# Fitting a nanobody to a helical site on an HPt domain

A surface that mixes exposed hydrocarbon with charges of both signs poses a chemical problem: a binder must cover the nonpolar parts without stripping water from a charge it cannot pair. Such a site lies on the helices and adjoining loops of an HPt domain-containing protein from *Croceibacter atlanticus*. All structures and binding effects here are computed, and none of these binders has been made or tested.

Target sequence: MYNLNDIKDIANGDQEFLRTLIKTFIVEVPPDANGLSEAVENGNAALAYQYAHKLKPNLKSFGLNLDFEIGVIENWSERKTEQENAAKASLAISSTIHKVIKSLREDYSL

Starting nanobody: QVQLVESGGGLVQVGGSLRLSCVVSGSISRVLGVGWYRQAPGKRREMVADILAAGVTDYAGSVKGRFTISRDNAKKTSYLQMNNVKPEDTGVYYCRLFSSGSYWGQGTQVTVSS

Modelled complex:
């Protein structure tokens, strides 16, 4: 569901720093995912792109494998796909984030 | 290059059942979902049901409890099971694939007779 190799490399064996990086993800990612979902629902492709772009580093560094779904959001802002495709991608992003945060809280007692 | 082929349409009596199939062929990247739509004569095409890659389903209110959408990933096929059909279910039924873009089938006619 997630892969912490990049995050563990940053923490470099410091378990308290690793926990801090994970807590930061848990706190900061959900508001951005909510912002993405609202932008897509409201038909605001430019704002959706901004949230997708803001989410991308965290989603990649935690190994969530969401580059395809992020790309669909970006293609919508470039008018290469439709709002309904972006909505499906946004739901996939939000669902994955929710499951990952649940797993991180369990796996790291957060 | 991606093709969607609907089948299973035809004549069905009020209260009867019919199963539509949609076979996807060709090369596609990632599938986000599949939908079924219908168009009655003189009306706009409307959503009937969709199913996301994760298996979550959604239905139009007019078909809830009567129609069921499903997928068989191994066969690259989506199904629309239509039970207890009504005259207002008459129309051309289209499948739609959501990926990086959106793809449509040619449609299959469903006619509900009394």
């Amino acid at each position: 569901m997630y892969n912490l190799n990049d995050i563990k490399d940053i923490a470099n064996g410091d378990q308290e720093f690793l926990r801090t990086l994970i807590k930061t993800f848990i706190v900061e990612v959900p508001p951005d995912a909510n912002g993405l979902s609202e932008a897509v629902e409201n038909g605001n492709a430019a704002l959706a792109y901004q949230y997708a772009h803001k989410l991308k580093p965290n989603l990649k560094s935690f190994g969530l494998n969401l580059d395809f779904e992020i790309g669909v959001i970006e293609n919508w802002s470039e008018r290469k796909t439709e709002q309904e495709n972006a909505a499906k991608a946004s739901l996939a992003i939000s669902s994955t984030i929710h499951k990952v945060i649940k797993s991180l809280r369990e796996d790291y007692s957060l | 290059q991606v093709q969607l082929v609907e089948s299973g349409g035809g004549l069905v009596q009020v209260g009867g059942s019919l199963r539509l199939s949609c076979v996807v062929s060709g090369s596609i990247s990632r599938v986000l979902g599949v939908g079924w739509y219908r168009q009655a004569p003189g009306k706009r095409r409307e959503m009937v049901a969709d199913i996301l890659a994760a298996g979550v389903t959604d239905y139009a209110g007019s078909v809830k409890g009567r129609f069921t959408i499903s997928r068989d990933n191994a066969k690259k096929t989506s199904y629309l099971q239509m039970n207890n059909v009504k005259p207002e279910d008459t129309g051309v039924y289209y499948c739609r694939l959501f990926s990086s873009g959106s793809y449509w089938g040619q449609g299959t006619q469903v006619t509900v007779s009394s």

Numbering runs sequentially along each chain and follows no antibody scheme. Each variant is built on and compared with the reference, the best design so far, which is initially the starting nanobody.

## S29N+R30I

In the binder's CDR1, S29 grazes target F68, while R30 lies against that ring and forms a salt bridge with target E69. The prediction for S29N+R30I is much weaker binding.

No reliable pose emerges. Isoleucine cannot pair with a carboxylate, so losing the salt bridge is a plausible cause, although N29 may contribute.

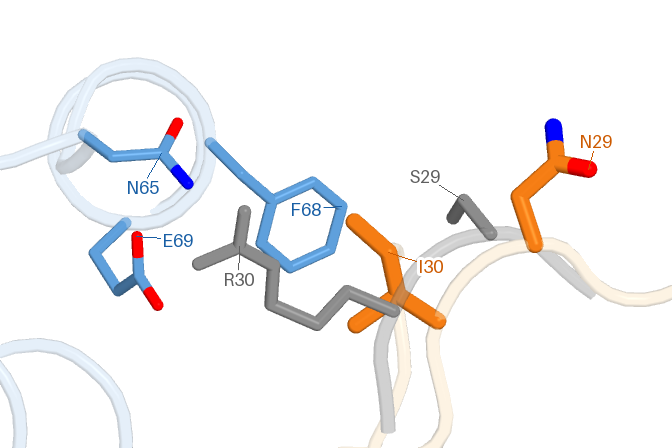
S29N+R30I overlaid on the reference pose near target N65, F68 and E69, with old side chains gray, new ones orange and target residues blue. Throughout, dashed lines are the polar contacts of just the one model drawn; a bond that most other predictions lack is treated as absent in the text.

## L32R+L52M

Binder L32, in CDR1, nestles among target F68, V72, K88 and A89, and L52, in CDR2, rests on target K88 and L91. L32R+L52M seems to diminish predicted affinity sharply.

The model cannot place this variant with confidence. Arginine would bring a positive charge into a largely nonpolar patch beside a lysine, a likely penalty that cannot be separated from the effect of methionine.

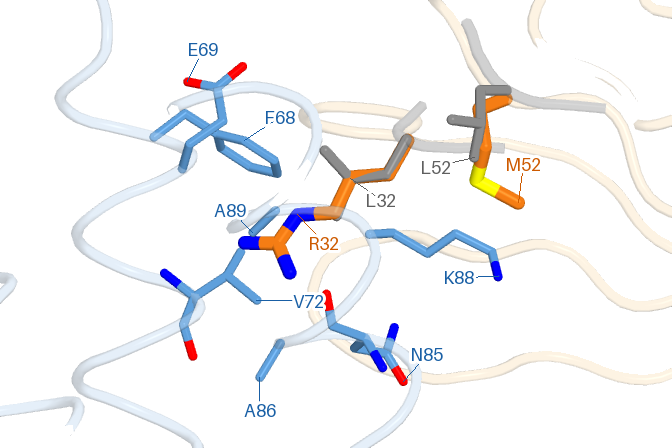
L32R+L52M overlaid on the reference pose, with target F68, V72, K88 and A89.

## S29N+R30M

This variant again replaces binder S29, at the edge of target F68, and R30, the partner of target E69. When S29N+R30M enters the reference, modelled binding declines steeply.

The pose is uncertain. Methionine mimics arginine's flexible stalk but lacks its charge, which suggests that packing alone is insufficient, though S29N again clouds the comparison.

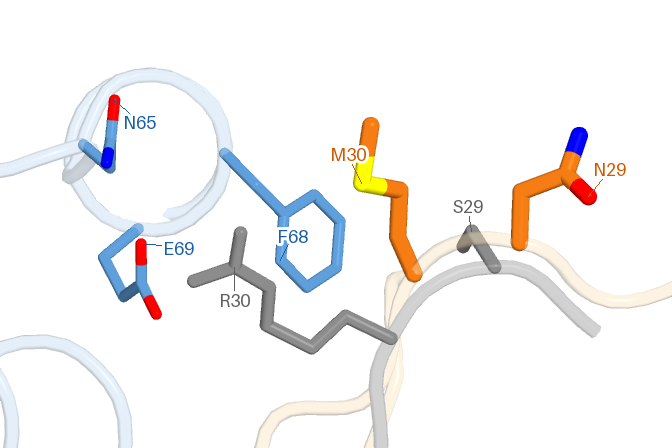
S29N+R30M beside target N65, F68 and E69.

## F98S

Binder F98, in CDR3, lays its ring against target N85 and K88. If the binder takes on F98S, its predicted engagement is roughly preserved.

Serine hydrogen-bonds to both residues and still packs against K88. Elsewhere, binder R96 and S102 gain hydrogen bonds to target N85 and E82 respectively, but S99 loses its backbone bond to N85, and R96 comes close to the like charge of K88. These gains and losses appear to cancel, and the reference keeps F98.

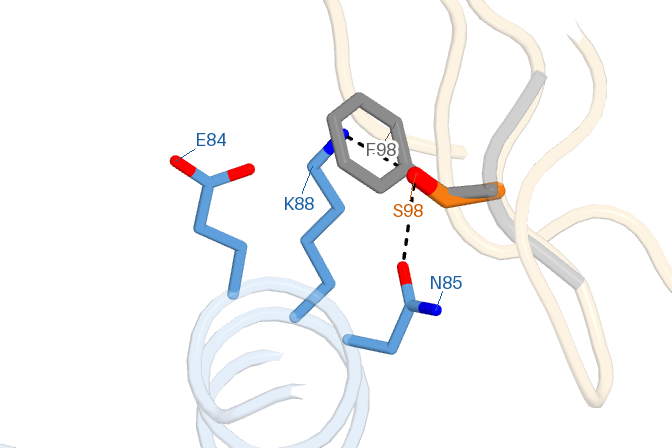
F98S with target E84, N85 and K88.

## S99Q+S100L

In CDR3, binder S99 and S100 make backbone hydrogen bonds to target N85 and T81 respectively, and S100 also touches target F68. With S99Q+S100L, the computed hold on the target loosens greatly.

No dependable complex results. Larger side chains may keep the loop from approaching closely enough for its backbone to bond.

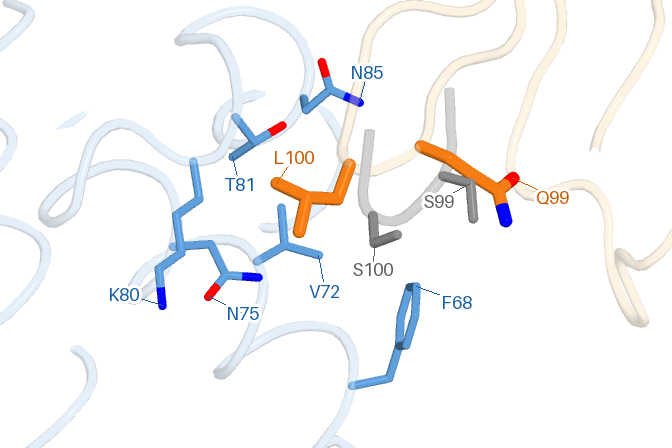
S99Q+S100L overlaid on the reference pose, near target F68, T81 and N85.

## R30L+G101Y

Binder R30 pairs with target E69, and G101, in CDR3, makes a backbone hydrogen bond to target N85. The forecast for R30L+G101Y is a large reduction in binding.

The binder finds no convincing position. Leucine forfeits the salt bridge, so a neutral residue 30 accompanies a setback even with S29 intact. Tyrosine's share is unknown.

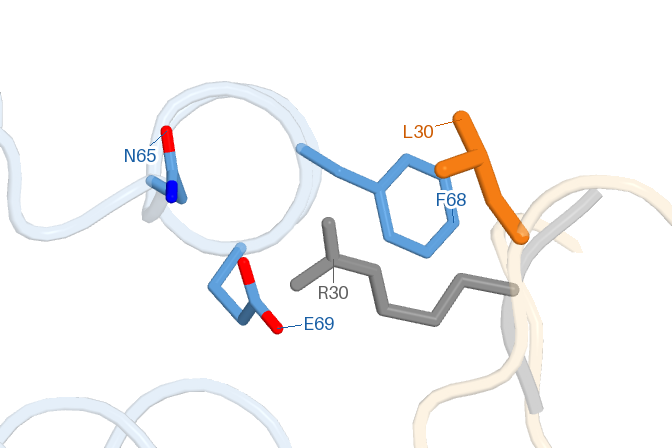
The R30L substitution with target N65, F68 and E69.

## S29G+R96I

Binder S29 only brushes target F68, whereas R96, in CDR3, forms salt bridges with target E82 and E84. S29G+R96I seems to leave predicted affinity about intact.

Neither new residue keeps a steady target contact. Binder Y37, in the framework, gains a hydrogen bond to E84, while binder D50 comes unfavorably close to that same acid. The new bond may partly compensate, and the salt bridges appear dispensable in this setting. The reference stays as it is.

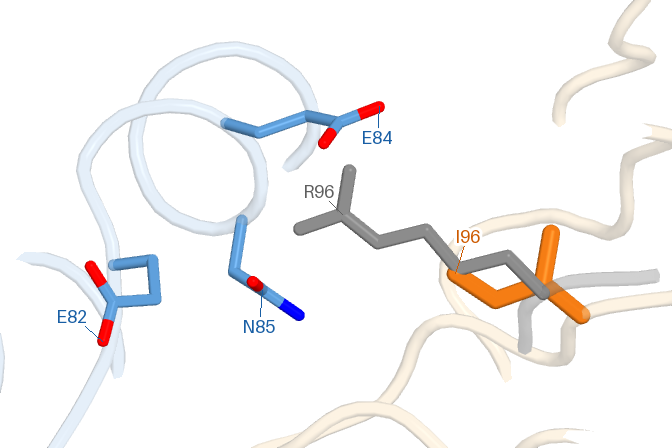
The R96I substitution with target E82, E84 and N85.

## L32K+L52F

Binder L32 fills the space around target F68, V72, K88 and A89, while L52 covers target K88 and L91. When L32K+L52F is introduced, computed binding falls drastically.

There is no trustworthy pose. Like arginine, lysine probably pays heavily for burying its charge near K88, and the rigid ring at position 52 may add crowding.

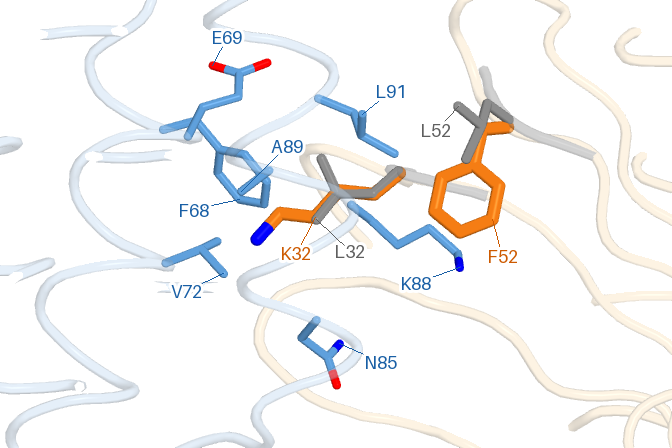
L32K+L52F overlaid on the reference pose, with target F68, V72, K88 and L91.

## R96W

Here the only residue replaced is binder R96, which bridges target E82 and E84. If the binder takes on R96W, its engagement is expected to be severely impaired.

The model settles on no clear arrangement. Because isoleucine is tolerated here, at least alongside S29G, lost charge is unlikely to be the whole explanation. The bulky indole more probably fails to fit.

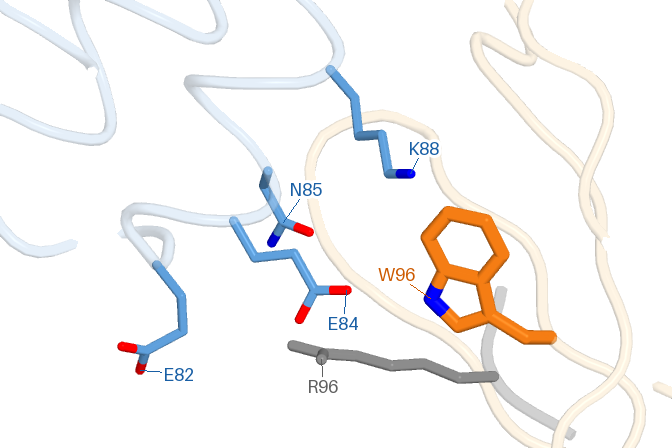
R96W with target E82, E84, N85 and K88.

## S100H+S102Q

Binder S100 touches target F68 and bonds through the backbone to target T81, while S102 lightly contacts target E82 and N85. With S100H+S102Q, the predicted grip slackens drastically.

The placement is again unreliable. Both variants that enlarge residue 100 fare badly, consistent with tight space there, but each carries a second substitution.

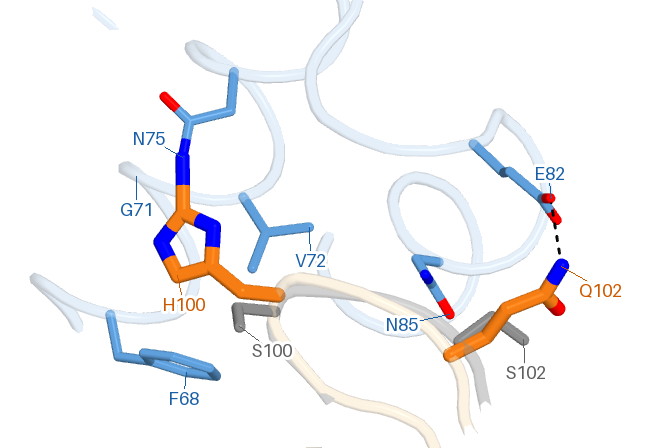
S100H+S102Q near target F68, V72, E82 and N85.

## S29L+R30V

Binder S29 and R30 both border target F68, with R30 reaching on to target E69. For S29L+R30V, the calculation points to far weaker binding.

No credible pose is found. Extra hydrocarbon near F68 apparently cannot make up for the missing ion pair, though leucine at position 29 could itself be disruptive.

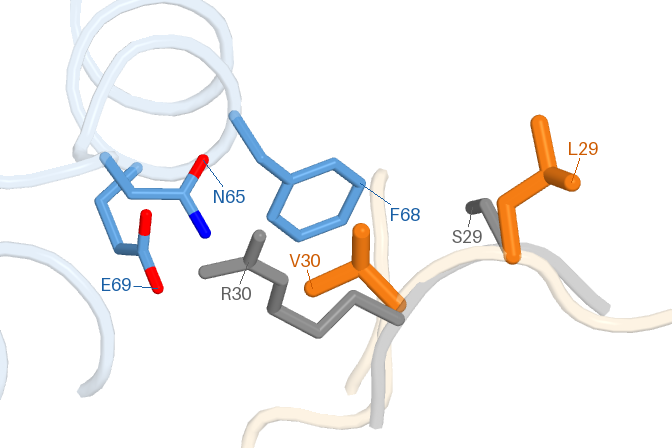
S29L+R30V overlaid on the reference pose, beside target N65, F68 and E69.

## G101R

Binder G101 has no side chain and meets target N85 through a backbone hydrogen bond. G101R seems to enhance predicted affinity, and this variant becomes the reference.

Arginine keeps the backbone bond and adds no new steady contact, so the contacts do not explain the gain. A longer-range attraction to the target's acidic residues is one possibility.

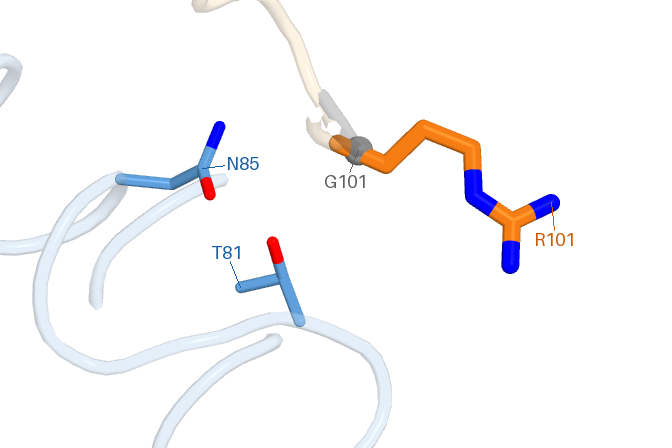
G101R with target T81 and N85.

## R30K+L32I

In the new reference, binder R30 packs against target F68, pairs with E69 and hydrogen-bonds to the backbone of N65. Binder L32 touches target F68, E69, V72, K88 and A89. When R30K+L32I is introduced, modelled binding improves, and both substitutions are carried forward.

Lysine keeps the packing and salt bridge but not the N65 bond, and isoleucine retains the leucine's partners except E69. Binder S102 gains a hydrogen bond to target E82 and now packs on N85 instead of bonding to it, while S100 and R101 lose their backbone bonds to T81 and N85. Preserving charge at 30 and hydrocarbon at 32 may permit a subtly better fit, but neither substitution can be credited alone.

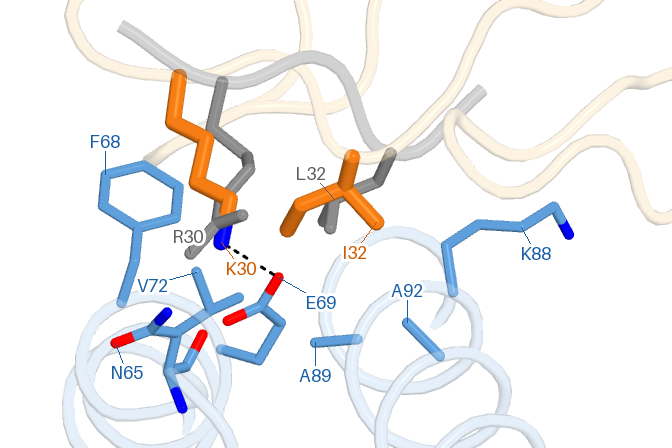
R30K+L32I with target N65, F68, E69, V72, K88 and A89.

## I32L+R101E

Binder I32 sits among target F68, V72, K88 and A89, and R101 now only skims target K80, T81 and N85. If the binder takes on I32L+R101E, its predicted engagement is impaired, so the reference stands.

Leucine touches the same residues as isoleucine. Binder E101 makes a backbone bond to N85, S102 trades packing on N85 for a hydrogen bond, K30 gains packing on target E69, and D50 loses packing on K88. These shifts offer no clear explanation. A negative charge may be unwelcome near the target's acids, or isoleucine may simply fit better.

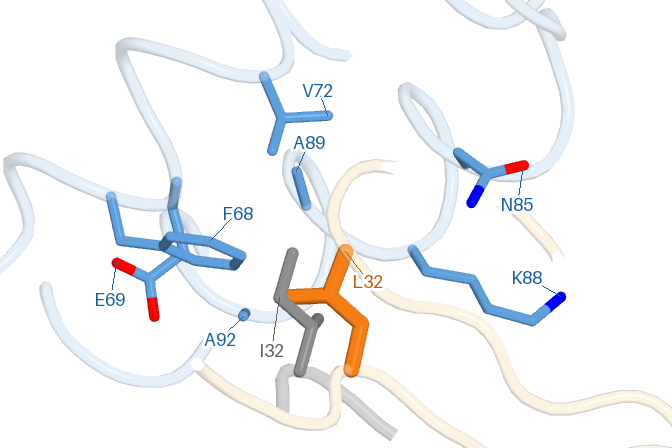
The I32L substitution with target F68, V72, K88 and A89.

## I32T+L52M

Binder I32 occupies the patch around target F68 and V72, and L52 lies against target K88, L91 and A92. With I32T+L52M, the expected hold on the target weakens greatly.

No well-defined pose remains. Threonine keeps isoleucine's branching but is smaller and polar, which probably suits this patch poorly. However, L52M appears in an earlier setback too and could be responsible.

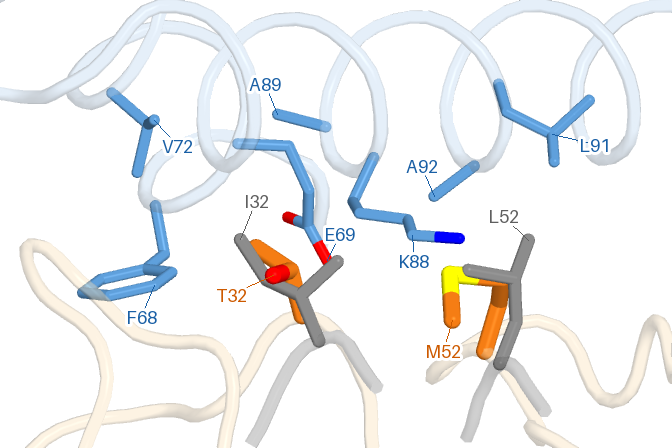
I32T+L52M with target F68, V72, K88, L91 and A92.

## G33A+L52Q

Binder G33, in CDR1, has no steady target contact, while L52 covers target K88, L91 and A92. The prediction for G33A+L52Q is stronger binding, and this variant becomes the reference.

Alanine now packs against K88, and glutamine touches only L91. Binder R96 and S102 lose packing on target E84 and N85 respectively. The added methyl may take over covering the lysine's stalk while glutamine suits a more exposed position, though their effects are not separated.

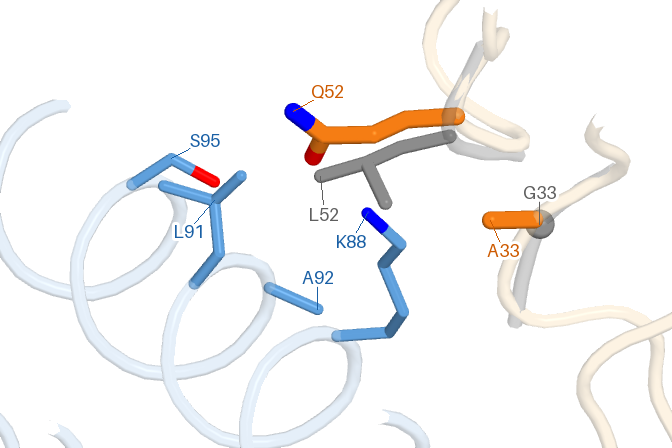
G33A+L52Q with target K88, L91 and A92.

## The resulting complex

The best design overall carries R30K+L32I+G33A+L52Q+G101R. It is predicted to bind far better than the starting nanobody, with a confidently modelled interface.

Final nanobody: QVQLVESGGGLVQVGGSLRLSCVVSGSISKVIAVGWYRQAPGKRREMVADIQAAGVTDYAGSVKGRFTISRDNAKKTSYLQMNNVKPEDTGVYYCRLFSSRSYWGQGTQVTVSS

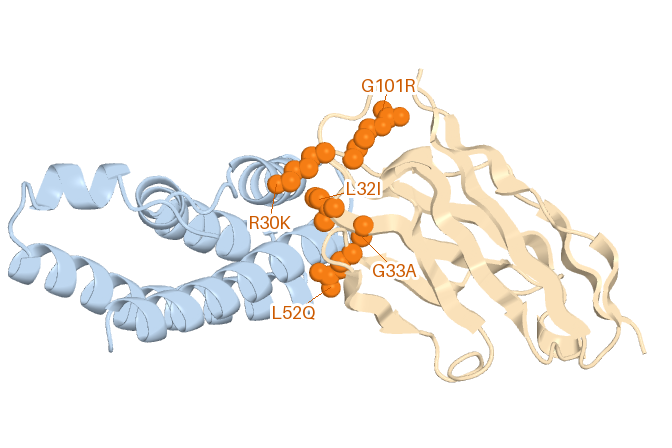
The whole final complex, with the target pale blue, the binder pale orange and side chains that differ from the start as orange spheres.

## What this target asks of a binder

The predictions favor a positive, flexible side chain at binder position 30, to lie against target F68 and pair with E69, and a branched hydrocarbon at 32, to fill the patch among F68, K88 and A89. Target K88 is well served by binder A33 along its stalk and D50 at its charge, with Q52 resting on nearby L91.

Binder Y37 and R96 meet target E84, and R96 and S102 meet E82, although R96 appears replaceable. Position 98 accepts phenylalanine or serine. Small residues at 99 and 100 allow backbone bonds to target N85, and arginine is favored over glycine at 101.

The clearest thing to avoid is tryptophan at 96. On the less certain evidence of paired substitutions, the predictions also disfavor a neutral residue at 30, a charged or polar one at 32, methionine or phenylalanine at 52, larger side chains at 99, 100 and 102, and possibly an acid at 101.